Scientist: The target is a bacterial Peptidase A2 domain-containing protein: MNLYIDKKNHPHIKLTVFLSSKPLIVDCYVDTGFSGGISLPADLHSHFKQDAYTIQDFEIGDGSTFSSDVYKIKVQYGQTSKYLTLIFTPSPDILVGIEFLTGFKFTLDLKNFKIQLE

The starting antibody Fv, with its heavy chain (HC) and light chain (LC) each numbered sequentially, is: VH: EVQLVQSGAEVKKPGSSVKVSCKASGYSIRYDFISWVRQAPGQGLEWMGEILLYLDLIYYAQKFQGRVTITADESTSTAYMELSSLRSEDTAVYYCARLNLLQPLGYYWGQGTLVTVSS VL: NFMLTQPHSVSESPGKTVTISCTRSSGGIINDYVQWYQQRPGSAPTTVIYRGSKRASGVPDRFSGSIDSSSNSASLTISGLKTEDEADYYCQSIDVPTYALVFGGGTKLTVL

Colleague: The structures here are computed rather than measured, so every effect on binding is a prediction.

Scientist: Does HC Y31A with HC F33T improve binding, or is it a liability?

Colleague: It's a major predicted liability. In the parent, HC Tyr31 rests against target Leu44 and His47, and HC Phe33 against target Lys22 and Leu24. The mutant has no reliable pose. Small side chains probably leave those patches uncovered, though the two effects can't be separated.

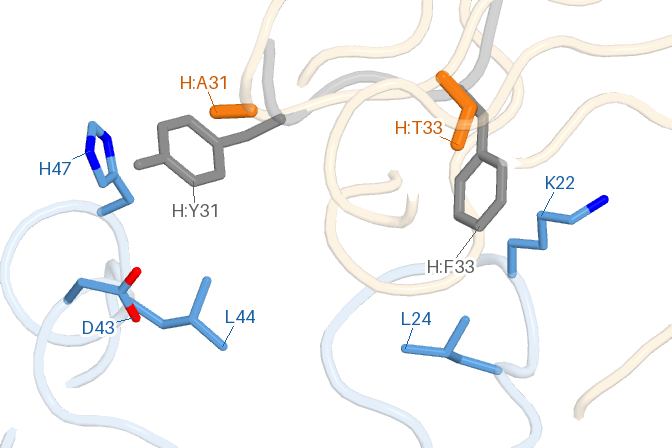
HC Y31A and F33T overlaid on the parent's pose near target Lys22, Leu24, Leu44 and His47, with old side chains gray, new ones orange and target residues blue. Each close-up shows one of several predicted models, with close polar atoms joined by dashes; the discussion ignores those that don't recur across predictions.

Scientist: In the model, do HC F33L, HC Y107R and LC P97G tighten or loosen the complex?

Colleague: They loosen it greatly, leaving its geometry uncertain. HC Tyr107 only grazes target Ser21 and Lys22, and LC Pro97 has no lasting contact. Losing the HC Phe33 ring or bringing positive charge near that lysine could be responsible.

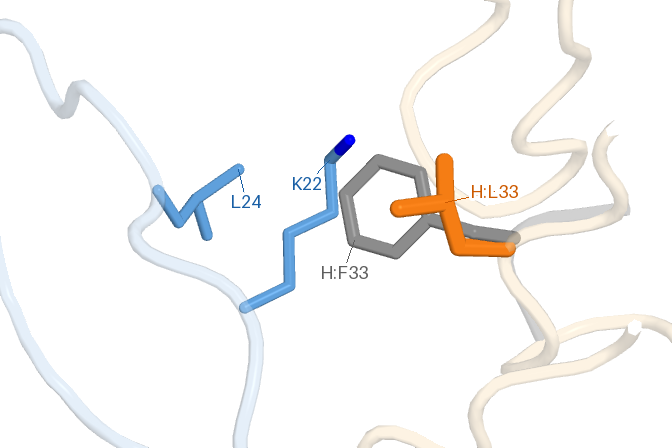
HC F33L overlaid on the parent's pose beside target Lys22 and Leu24.

Scientist: Briefly: HC E50S and binding?

Colleague: Severely impairs it, the prediction says. HC Glu50 forms a salt bridge with target Lys22, which short, neutral serine cannot replace. No convincing pose remains, suggesting this charge pair is an anchor.

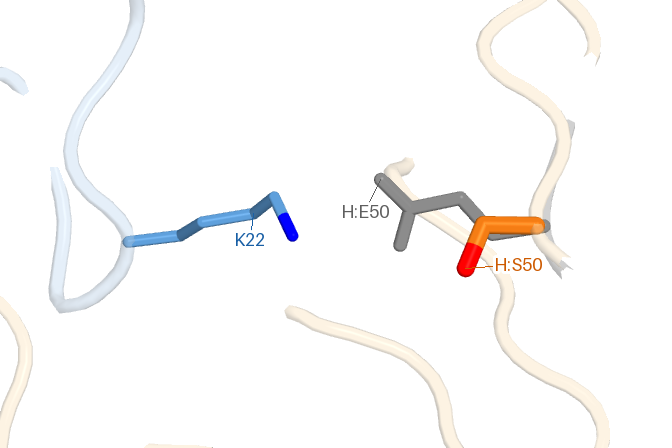
HC E50S overlaid on the parent's pose beside target Lys22.

Scientist: Are HC Y54W, LC I30L and LC I94R an improvement or a liability?

Colleague: A large predicted liability, with no dependable pose. HC Tyr54 hydrogen-bonds to target Asp43 and touches Leu44, while LC Ile94 lies against target Lys22 and Pro23. LC Ile30 is peripheral. Tryptophan may crowd its site, and arginine may repel the lysine.

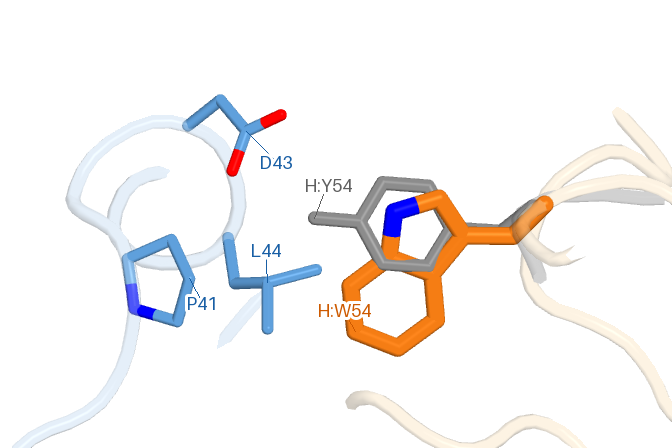
HC Y54W overlaid on the parent's pose near target Pro41, Asp43 and Leu44.

Scientist: Do LC V96I and Y99Q tighten or loosen the modelled complex?

Colleague: They tighten it, and this mutant becomes the parent. The pose shifts, with LC Ile96 meeting target Phe18 and Pro23 where valine met Ile25. LC Gln99 keeps target Ile25 but gives up tyrosine's contacts with Lys22 and Leu24. Isoleucine's extra nonpolar surface may help, but neither change is isolated.

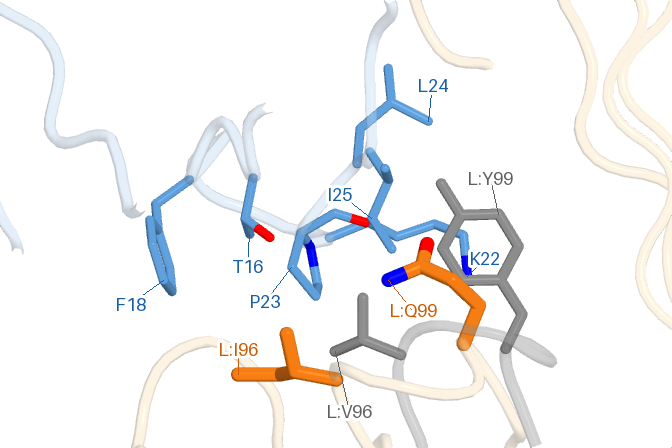
LC V96I and Y99Q among target Phe18, Lys22, Pro23, Leu24 and Ile25.

Scientist: In short, what do HC Y59W, HC L102S and LC Q99T do to binding?

Colleague: Little predicted effect, so the parent stays. HC Ser102 trades leucine's contact with target Leu44 for Phe48 and a hydrogen bond to the His47 backbone. LC Thr99 adds target Lys22 and Pro23, while HC Trp59 finds no steady partner. Gains and losses may cancel.

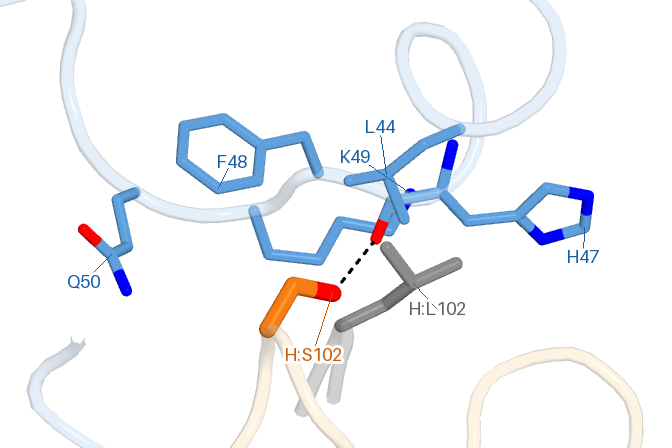
HC L102S near target Leu44, His47 and Phe48, with the parent overlaid on the mutant's pose.

Scientist: Do HC Y54H, HC Y107K and LC I94L help binding or hurt it?

Colleague: They're expected to hurt it badly, and the mutant can't be placed reliably. The parent's packing at target Asp43, Leu44, Lys22 and Pro23 may suffer, and positive charge again arrives near that lysine.

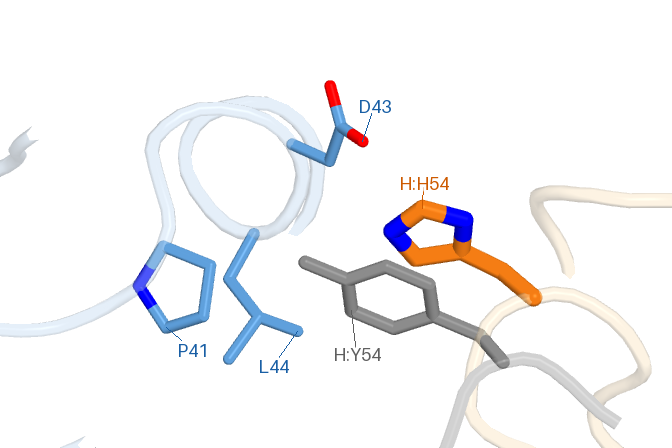
HC Y54H beside target Pro41, Asp43 and Leu44.

Scientist: Does HC L101R tighten or loosen the computed complex?

Colleague: It loosens it drastically, with no trustworthy pose. HC Leu101, in the third heavy-chain binding loop, touches target Leu44 and bonds through its backbone to His47. A charged side chain probably suits that greasy neighbour poorly.

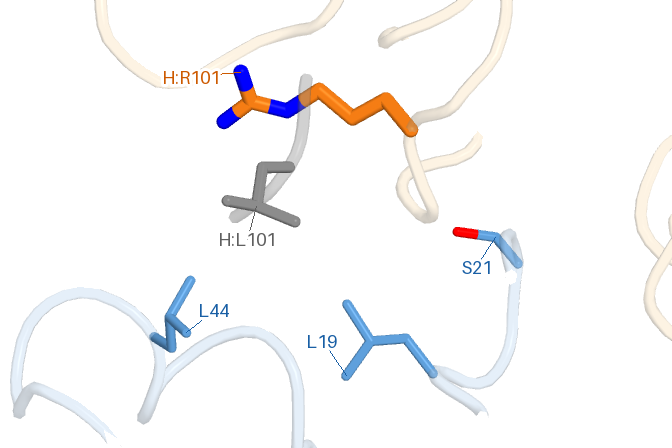
HC L101R overlaid on the parent's pose near target Leu19, Ser21 and Leu44.

Scientist: Briefly: HC Y54F plus L101F, and binding?

Colleague: About the same in the prediction, so neither is kept. HC Phe54 retains target Leu44 and exchanges Asp43 for Pro41. HC Phe101 adds target Leu19, and its backbone bond moves to Ser21. One change could be masking the other.

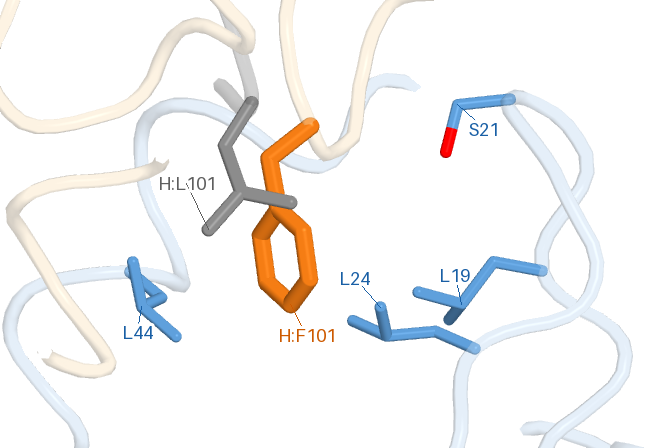
HC L101F among target Leu19, Ser21, Leu24 and Leu44.

Scientist: Do HC I34S, HC G106A and LC Q99Y improve binding, or are they a liability?

Colleague: A serious predicted liability. LC Tyr99 regains target Lys22 and Leu24, while HC Tyr31 and Tyr54 lose target Asp43. Neither altered HC position steadily touches the target, so the contacts leave the cause unclear.

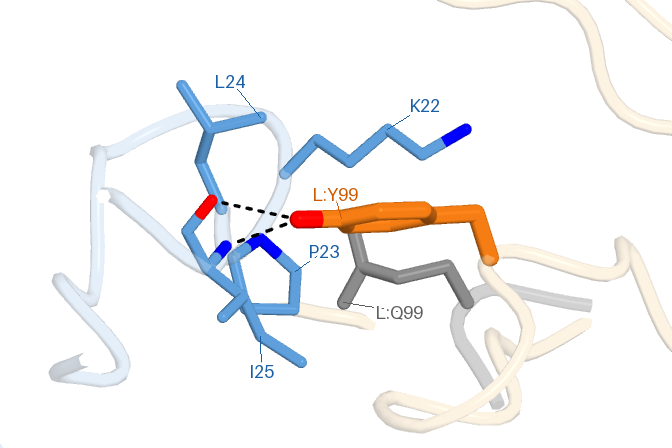
LC Q99Y beside target Lys22, Pro23, Leu24 and Ile25.

Scientist: Is the modelled complex tighter or looser with HC N100H, LC P97W and LC Q99F?

Colleague: Tighter, and all three pass into the new parent. HC His100 touches and hydrogen-bonds to target His47, where asparagine had no stable partner. LC Trp97 reaches target Gln76, and LC Phe99 extends coverage from target Ile25 to Pro23 and Leu24. The larger rings plausibly fill gaps.

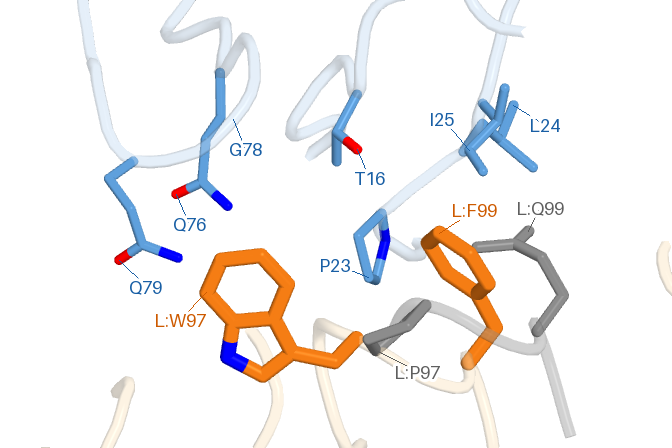
LC Q99F and P97W near target Pro23, Leu24, Ile25 and Gln76.

Scientist: How do HC H100L, L101H and P104N affect binding?

Colleague: Badly, with a large predicted loss. The pose shifts, HC Leu100 loses target His47, and HC His101 loses target Leu19. HC Asn104 merely brushes target Ser20 and Ser21, where proline sat snugly. Any of these could contribute.

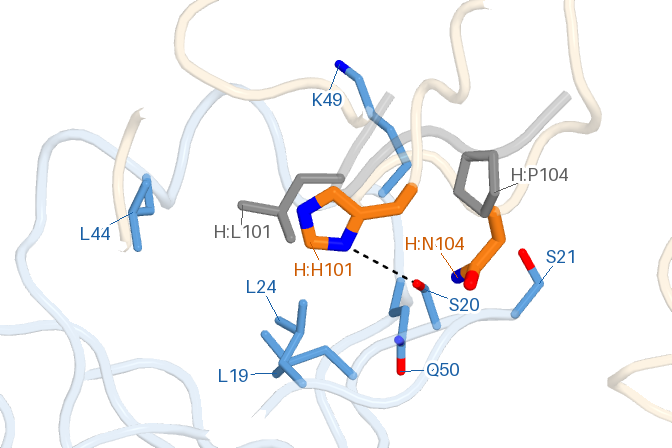
HC L101H and P104N near target Leu19, Ser20, Ser21 and Lys49.

Scientist: Is LC F99Q alone an improvement or a liability?

Colleague: A large liability in the model. Glutamine only skims target Pro23, Leu24 and Ile25, which phenylalanine covers. An earlier parent tolerates glutamine, but in this setting the nonpolar strand appears to favor the ring.

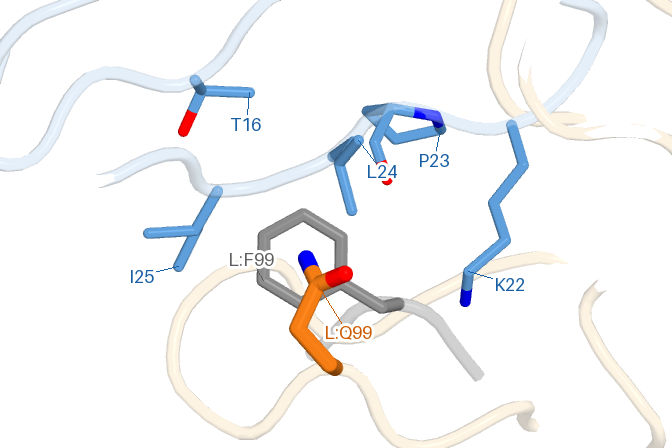
LC F99Q beside target Pro23, Leu24 and Ile25.

Scientist: Does LC Y33W tighten or loosen the predicted complex?

Colleague: It loosens it. Tryptophan keeps tyrosine's contacts with target Phe18, Lys22 and Pro23 and its bond to the Leu19 backbone, but loses Ser21. LC Arg51 also loses its bond to target Ser20, so the extra bulk may disturb neighbours.

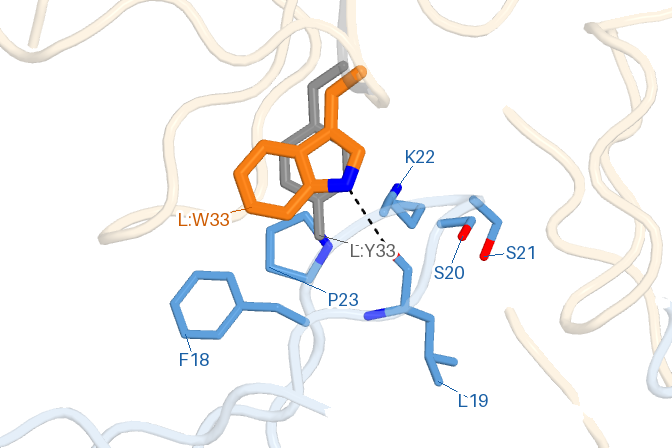
LC Y33W against target Phe18 through Pro23.

Scientist: Briefly: HC L102V and binding?

Colleague: Strongly impairs it, as modelled. Leucine nestles among target Leu19, Leu44, His47 and Phe48. Valine keeps target His47 but otherwise meets polar Ser21, Ser46 and Lys49, probably lacking the reach for the hydrophobic cluster. Serine's earlier neutral result involves another parent and accompanying changes, so context may matter.

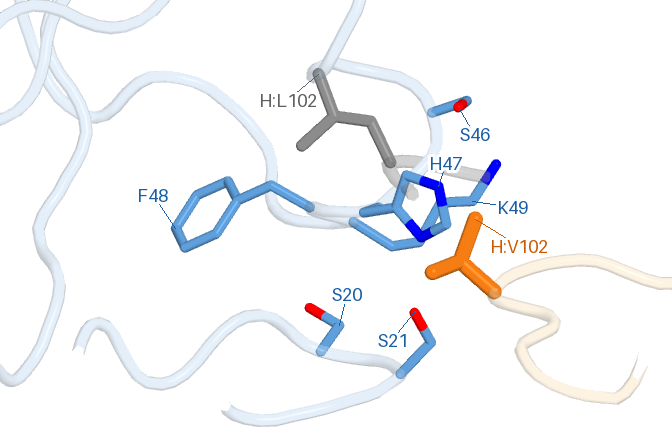
HC L102V near target Ser21, His47, Phe48 and Lys49, with the parent overlaid on the mutant's pose.

Scientist: Does HC L101F by itself improve binding, or is it a liability?

Colleague: It improves predicted binding and joins the parent. Like leucine, phenylalanine touches target Leu19 and bonds through its backbone to Ser21. The benefit may be indirect, since HC Tyr59 and Leu102 gain hydrogen bonds to the backbones of target Ile25 and Lys49, respectively.

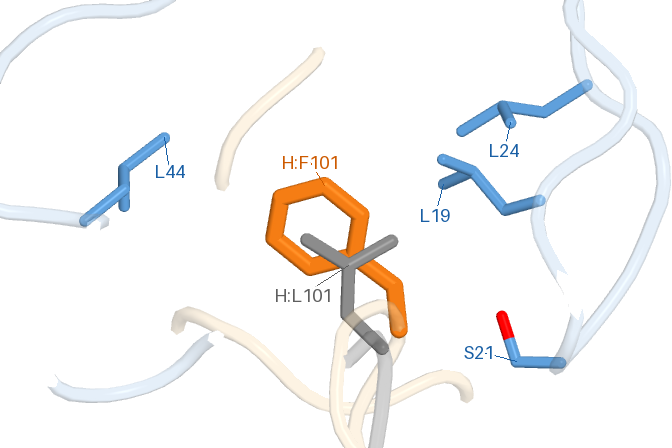
HC L101F beside target Leu19, Ser21, Leu24 and Leu44.

Scientist: In the model, does LC I94A tighten or loosen the complex?

Colleague: It loosens it sharply. Isoleucine spans target Lys22 and Pro23, whereas alanine reaches only the proline, probably leaving the lysine's hydrocarbon stem less covered.

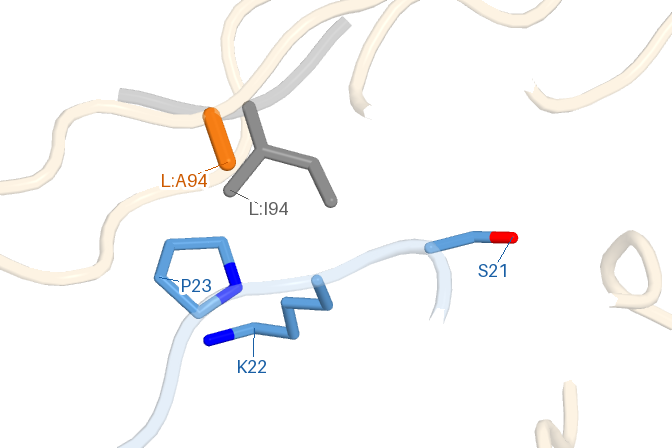
LC I94A beside target Ser21, Lys22 and Pro23.

Scientist: Which design comes out best overall?

Colleague: The one carrying HC N100H and L101F with LC V96I, P97W and Y99F. Its predicted binding is far better than the start's, and its interface is confidently modelled: VH: EVQLVQSGAEVKKPGSSVKVSCKASGYSIRYDFISWVRQAPGQGLEWMGEILLYLDLIYYAQKFQGRVTITADESTSTAYMELSSLRSEDTAVYYCARLHFLQPLGYYWGQGTLVTVSS VL: NFMLTQPHSVSESPGKTVTISCTRSSGGIINDYVQWYQQRPGSAPTTVIYRGSKRASGVPDRFSGSIDSSSNSASLTISGLKTEDEADYYCQSIDIWTFALVFGGGTKLTVL

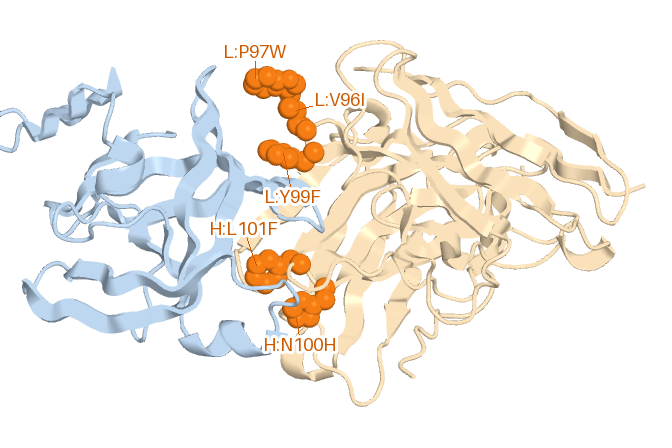
The whole final complex, with the target pale blue, the binder pale orange and side chains that differ from the start as orange spheres.

Scientist: What does this target want from a binder?

Colleague: The predictions favor an acidic partner for target Lys22, supplied by HC Glu50, with nonpolar packing around it. LC Ile94 covers target Lys22 and Pro23, and LC Phe99 follows the strand to Ile25. At LC position 33, tyrosine does better than tryptophan. Around target Leu19, Leu44 and Phe48, the preference is for sizeable hydrophobic side chains, HC Phe101 and Leu102. HC Tyr31, Phe33 and His100 and LC Ile96 and Trp97 also look useful, though their support comes only from combined changes.

The predictions argue against removing the salt bridge, shortening LC Ile94 or HC Leu102, swapping LC Phe99 for glutamine, or putting arginine at HC position 101. More tentatively, they also disfavor positive charge near target Lys22.